The surface this nanobody covers on its target, a DUF2255 family protein from unclassified Chloroflexota, takes in a strand, several loops and parts of helices, mixing aromatic, polar and charged side chains. All structures and binding outcomes here are computed predictions, not laboratory measurements.

Target sequence: MSFPPATLALLDRTAEVDIETRSAKGAAHRVPIWVVVDGEDVFVRTYRGDKSRWYRELRAAPGALVAGSKRIGVRAVPATDRESIRRTSDAYRAKYAKSGSLNSMLRQAVLDTTLRLEPA

Starting binder: DVQLVESGGGLVQPGGSLRLSCAASGFTDDDYTMGWFRQAPGKEREFIGAIFLFNNETFYAVSEWGRFTISRDNSKNTLYLQMNSLRPEDTAVYYCAATNGPSYDSSSDYQYWGQGTLVTVSS

Numbering is sequential along each chain, with no antibody scheme. Every mutation is in the binder, and each trial starts from the best design so far, called the reference.

Trial 1 puts tryptophan in place of Thr33 in CDR1 and histidine in place of Asp105 in CDR3. The threonine hydrogen-bonds to target Tyr47 and Arg48, the aspartate to target Gly100 and Ser101. This pair is predicted to worsen binding greatly. No reliable pose emerges; tryptophan may be too bulky for a small polar site.

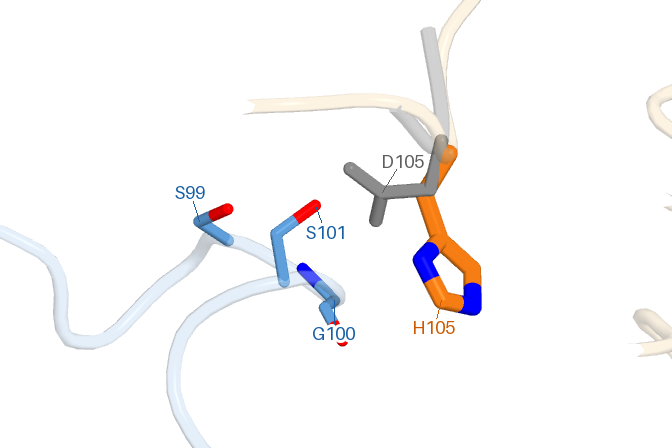
Histidine in place of Asp105 near target Gly100 and Ser101, with the old side chain gray, the new one orange and target residues blue. The close-ups each come from a single predicted structure, whose polar contacts are dashed; some don't hold up in repeat predictions, and the text doesn't count them.

Trial 2 puts valine in place of Asp29 in CDR1, which salt-bridges target Arg53, and methionine in place of Asn100 in CDR3, which touches target Val31. Carrying both, the modelled complex appears far less stable than the reference. Its geometry is uncertain, though losing the charge pair is a plausible cost.

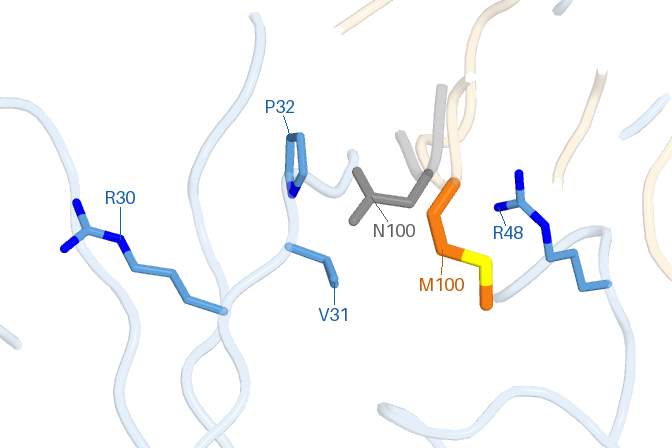
Methionine in place of Asn100, overlaid on the reference pose near target Val31 and Pro32.

Trial 3 puts aspartate in place of Tyr32 in CDR1, which grazes target Arg48, and asparagine in place of Pro102 in CDR3, which nestles against target Glu16, Pro32, Ile33 and Trp34. Predicted binding goes down sharply. The binder has no dependable placement; a polar amide may suit this largely nonpolar patch poorly.

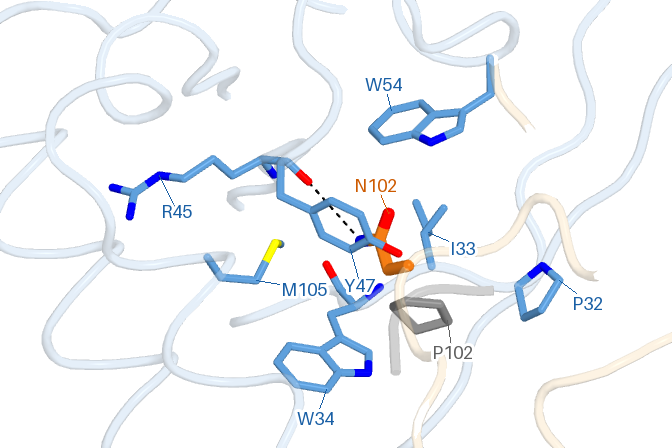
Asparagine in place of Pro102, near target Pro32, Ile33 and Trp34.

Trial 4 puts lysine in place of Pro102, at that same patch, and leucine in place of Asp105, the partner of target Gly100 and Ser101. The mutations render the modelled binder far less sticky. New contacts cannot be trusted, but burying a charge and removing hydrogen-bonding groups could both hurt.

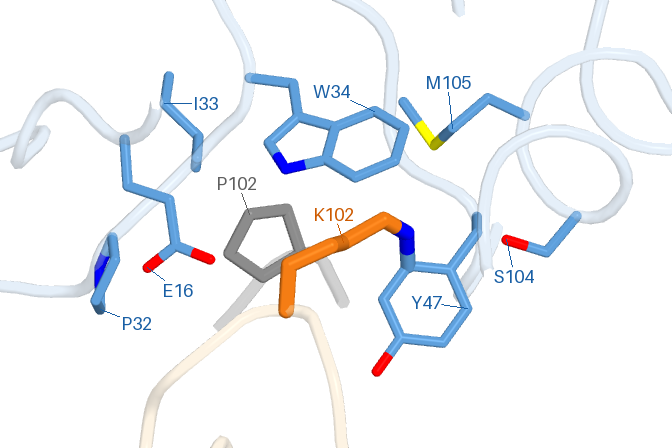
Lysine in place of Pro102, near target Glu16, Pro32 and Trp34.

Trial 5 puts leucine in place of Pro102 and asparagine in place of neighboring Ser103, both in contact with target Glu16 and Trp34. Once they are introduced, the predicted interaction weakens greatly. The pose is unresolved, hinting that a hydrophobic side chain may not substitute for proline's shape and rigidity. The starting design remains the reference.

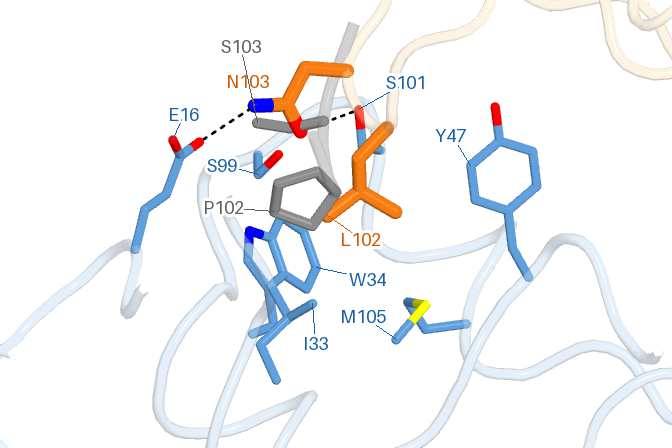
Leucine in place of Pro102 and asparagine in place of Ser103, near target Glu16 and Trp34.

Trial 6 puts asparagine in place of Phe54 in CDR2, which rests against target Arg48, and alanine in place of Ser107 in CDR3, which has no lasting target contact. This pair is predicted to improve binding, and both mutations enter the reference. Asn54 still touches target Arg48 and adds a hydrogen bond to it, the likelier source of the gain, though this trial cannot separate the mutations. Binder Asp29 and Asp31 gain hydrogen bonds to target His29, while Asp31 lets go of target Arg48 and binder Ser103 loses its bond to target Glu16.

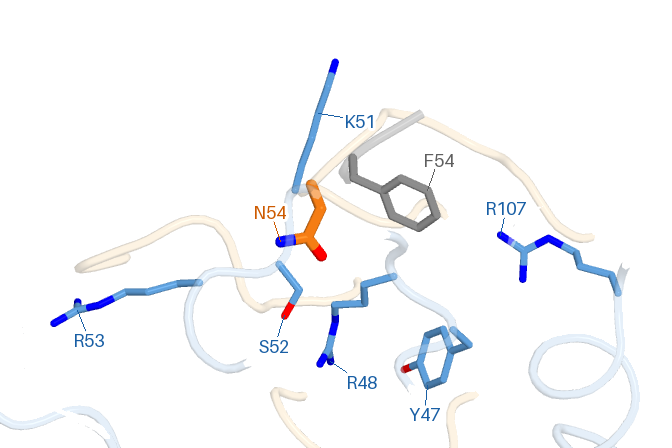
Asparagine in place of Phe54, near target Arg48, Lys51 and Ser52.

Trial 7 puts phenylalanine in place of Tyr104 in CDR3, which lies against target Tyr47, Ser101 and Ser104 and hydrogen-bonds to both serines. Carrying it, the modelled complex appears more stable and becomes the reference. The ring's packing and the backbone bond to target Ser101 survive, the bond to target Ser104 goes, and binder Asp31 now touches target Val31. Perhaps the hydroxyl's bond does not repay the cost of removing it from water.

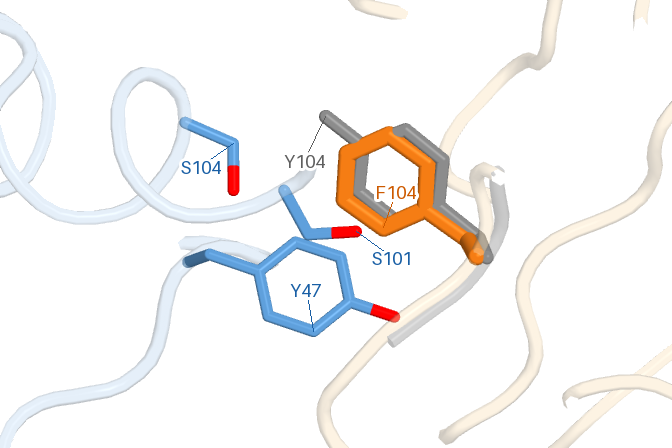
Phenylalanine in place of Tyr104, near target Tyr47, Ser101 and Ser104.

Trial 8 puts glutamate in place of Tyr32, which skims target Arg48, and histidine in place of Asp105, still bonded to target Gly100 and Ser101. Predicted binding goes down, so neither is kept. Glu32 stays peripheral, and His105 touches target Gly100 without either hydrogen bond, a likely cost. Binder Asp31 also loses target His29 and Val31, which new bonds to target Arg48 apparently do not offset.

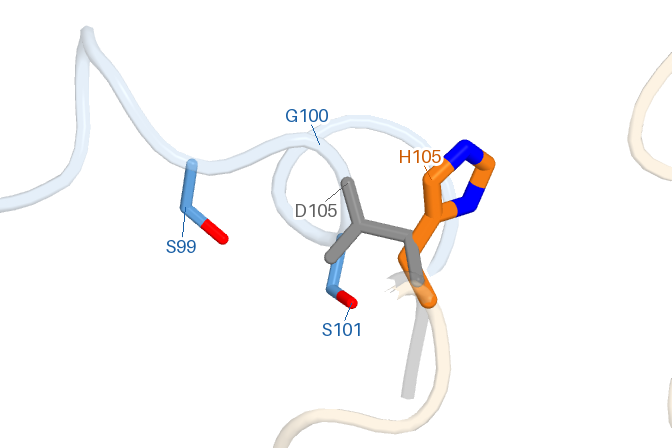
Histidine in place of Asp105, near target Ser99, Gly100 and Ser101.

Trial 9 puts isoleucine in place of Thr33, hydrogen-bonded to target Tyr47, and tyrosine in place of Asn54, now against target Arg48 and Ser52. These render the modelled binder far less sticky and are dropped. No credible pose results, possibly because two small polar side chains give way to larger, greasier ones.

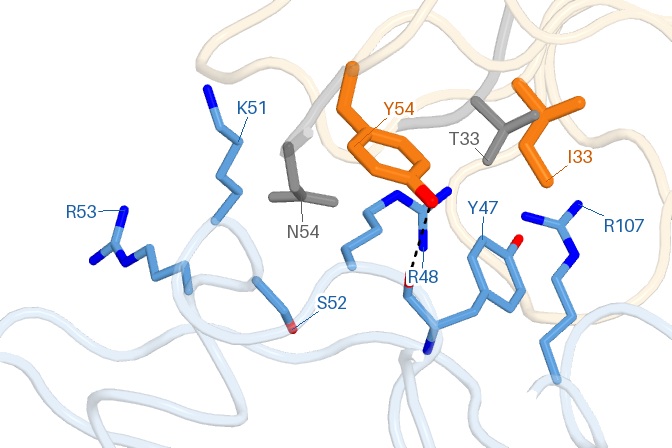
Tyrosine in place of Asn54 and isoleucine in place of Thr33, near target Tyr47, Arg48 and Ser52.

Trial 10 puts arginine in place of Asn54, again beside target Arg48 and Ser52. Once it is introduced, the predicted interaction weakens greatly, and the reference stands. Arg54 instead touches target Lys51 and bonds to its backbone, while binder Asp31 loses target His29 and Val31. A long cation probably fits badly against this already basic loop.

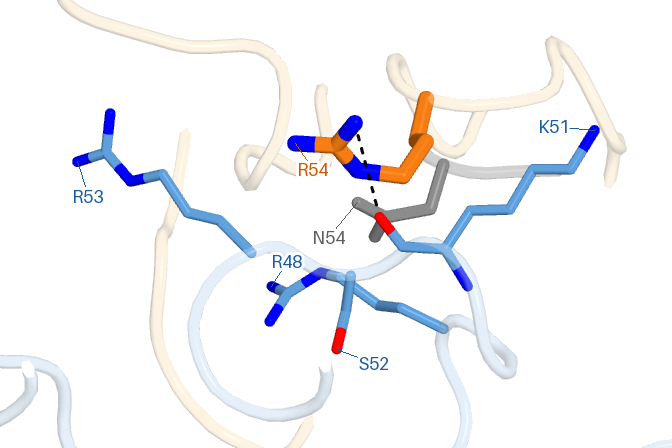
Arginine in place of Asn54, near target Arg48, Lys51 and Arg53.

Trial 11 puts lysine in place of Phe52 in CDR2, which leans on target Tyr47, and aspartate in place of Thr99 in CDR3, which brushes target Arg48. This pair is predicted to worsen binding severely and is discarded. The placement is unreliable, but trading an aromatic contact for a positive charge near target arginines looks costly.

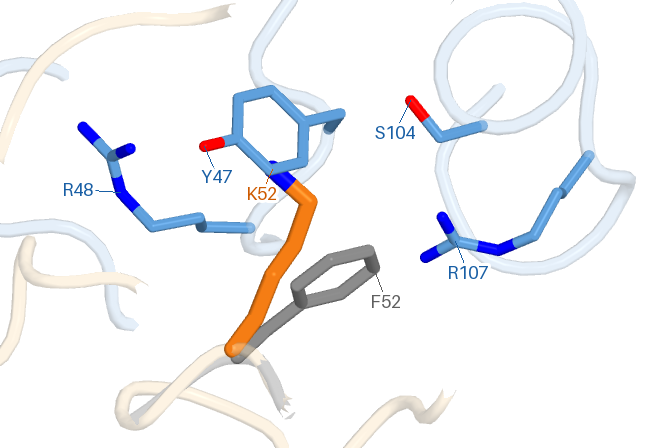
Lysine in place of Phe52, overlaid on the reference pose near target Tyr47, Arg48 and Arg107.

Trial 12 puts arginine in place of Gly101 in CDR3, whose backbone bonds to target Tyr47 and Arg48, and threonine in place of Asp105, bonded to target Gly100 and Ser101. Carrying both, the modelled complex appears more stable and becomes the reference. Arg101 salt-bridges target Glu16, touches target Pro32 and keeps the backbone bond to target Tyr47. Thr105 fits against target Gly100 and Ser101, bonding to the serine's backbone and side chain. Binder Asp31 also regains its bond to target Arg48. Either the charge pair or the closer polar fit could explain the gain.

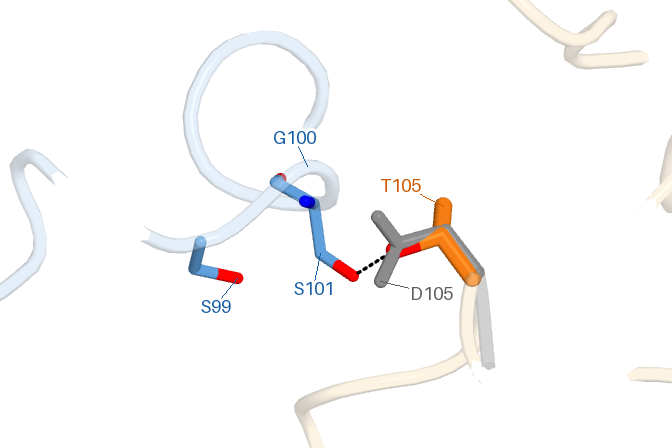
Threonine in place of Asp105, near target Ser99, Gly100 and Ser101.

Trial 13 puts phenylalanine in place of Arg101, the partner of target Glu16, and methionine in place of Pro102, seated against target Pro32, Ile33 and Trp34. Predicted binding falls steeply, so the reference is unchanged. There is no trustworthy pose; losing the salt bridge, the proline ring or both may be responsible.

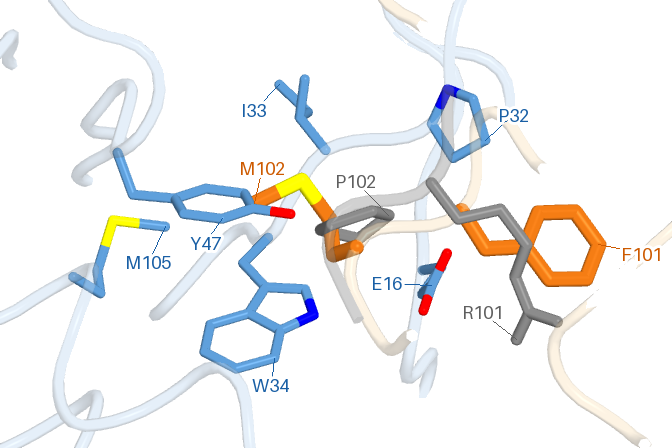
Methionine in place of Pro102 and phenylalanine in place of Arg101, near target Glu16, Pro32 and Trp34.

Trial 14 puts tyrosine in place of both Asn54, which contacts target Arg48, Lys51 and Ser52, and Phe104, which contacts target Tyr47, Ser101 and Ser104. The mutations render the modelled binder far less sticky and are not kept. Tyr54 touches target Arg48 and Gly49 with no hydrogen bond. Tyr104 regains the bond to target Ser104 but loses the one to target Ser101, and binder Thr33 loses its bond to target Tyr47. Both mutations may contribute.

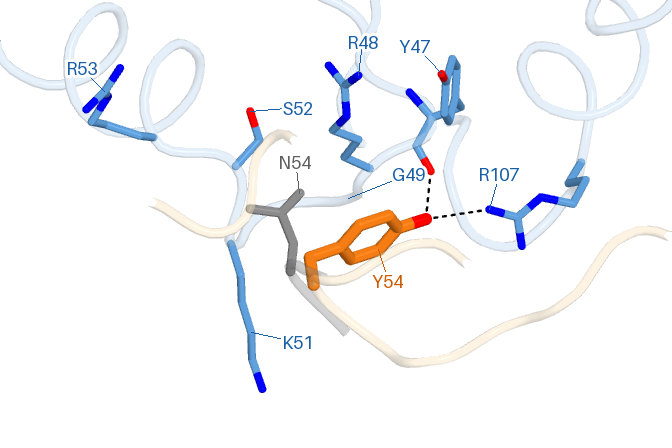
Tyrosine in place of Asn54, near target Arg48, Gly49 and Lys51.

Trial 15 restores phenylalanine in place of Asn54, which hydrogen-bonds to target Arg48 and touches target Lys51 and Ser52. Once it is introduced, the predicted interaction weakens greatly, so asparagine stays. Phe54 merely rests on target Arg48, and binder Asp31 loses contact with target His29. This lone reversal isolates the value of Asn54, probably its compact, polar fit to the loop.

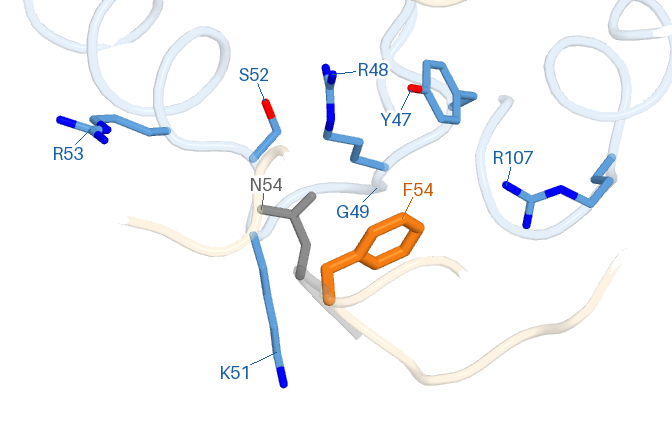
Phenylalanine in place of Asn54, near target Arg48, Lys51 and Ser52.

Trial 16 puts valine in place of Phe52, which lies against target Tyr47 and Arg48, and leucine in place of Pro102, still at the patch around target Trp34. This pair is predicted to worsen binding greatly and is dropped. The binder finds no settled pose, suggesting that shape matters beyond hydrophobicity at one or both sites.

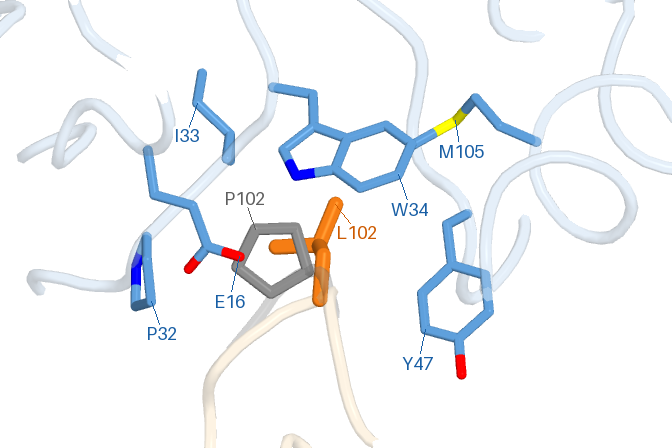
Leucine in place of Pro102, near target Pro32, Ile33 and Trp34.

The best design overall comes from trial 12 and carries Asn54, Arg101, Phe104, Thr105 and Ala107. It is predicted to bind far better than the start, with a confidently modelled interface.

Final binder: DVQLVESGGGLVQPGGSLRLSCAASGFTDDDYTMGWFRQAPGKEREFIGAIFLNNNETFYAVSEWGRFTISRDNSKNTLYLQMNSLRPEDTAVYYCAATNRPSFTSASDYQYWGQGTLVTVSS

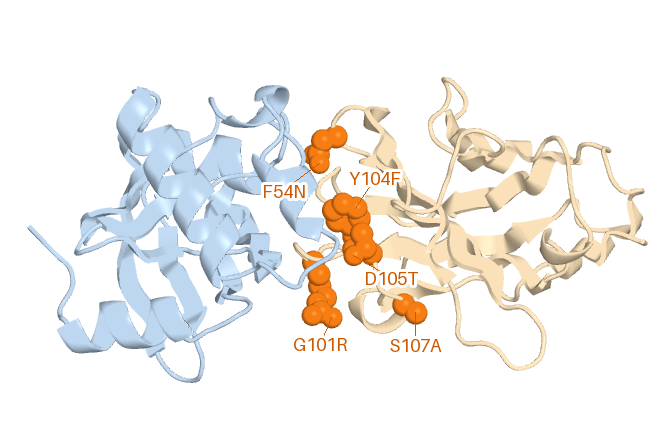
The whole final complex, with the target pale blue, the binder pale orange and side chains that differ from the start as orange spheres.

Against this target, the predictions most clearly favor a small polar side chain at binder position 54, facing target Arg48, and an aromatic ring without a hydroxyl at 104, against target Tyr47. They also favor, as a pair, arginine at 101 for target Glu16 and threonine at 105 for target Ser101. Binder Asp31 holds target His29 and Arg53, and binder Glu57 salt-bridges target Arg107, though neither is tested by mutation.

The binder's rigid Pro102, aromatic Phe52 and small, hydrogen-bonding Thr33 look worth keeping: every variant replacing one fares far worse, although always alongside another mutation. The predictions argue against disturbing these positions, and against aromatic bulk or positive charge at binder position 54.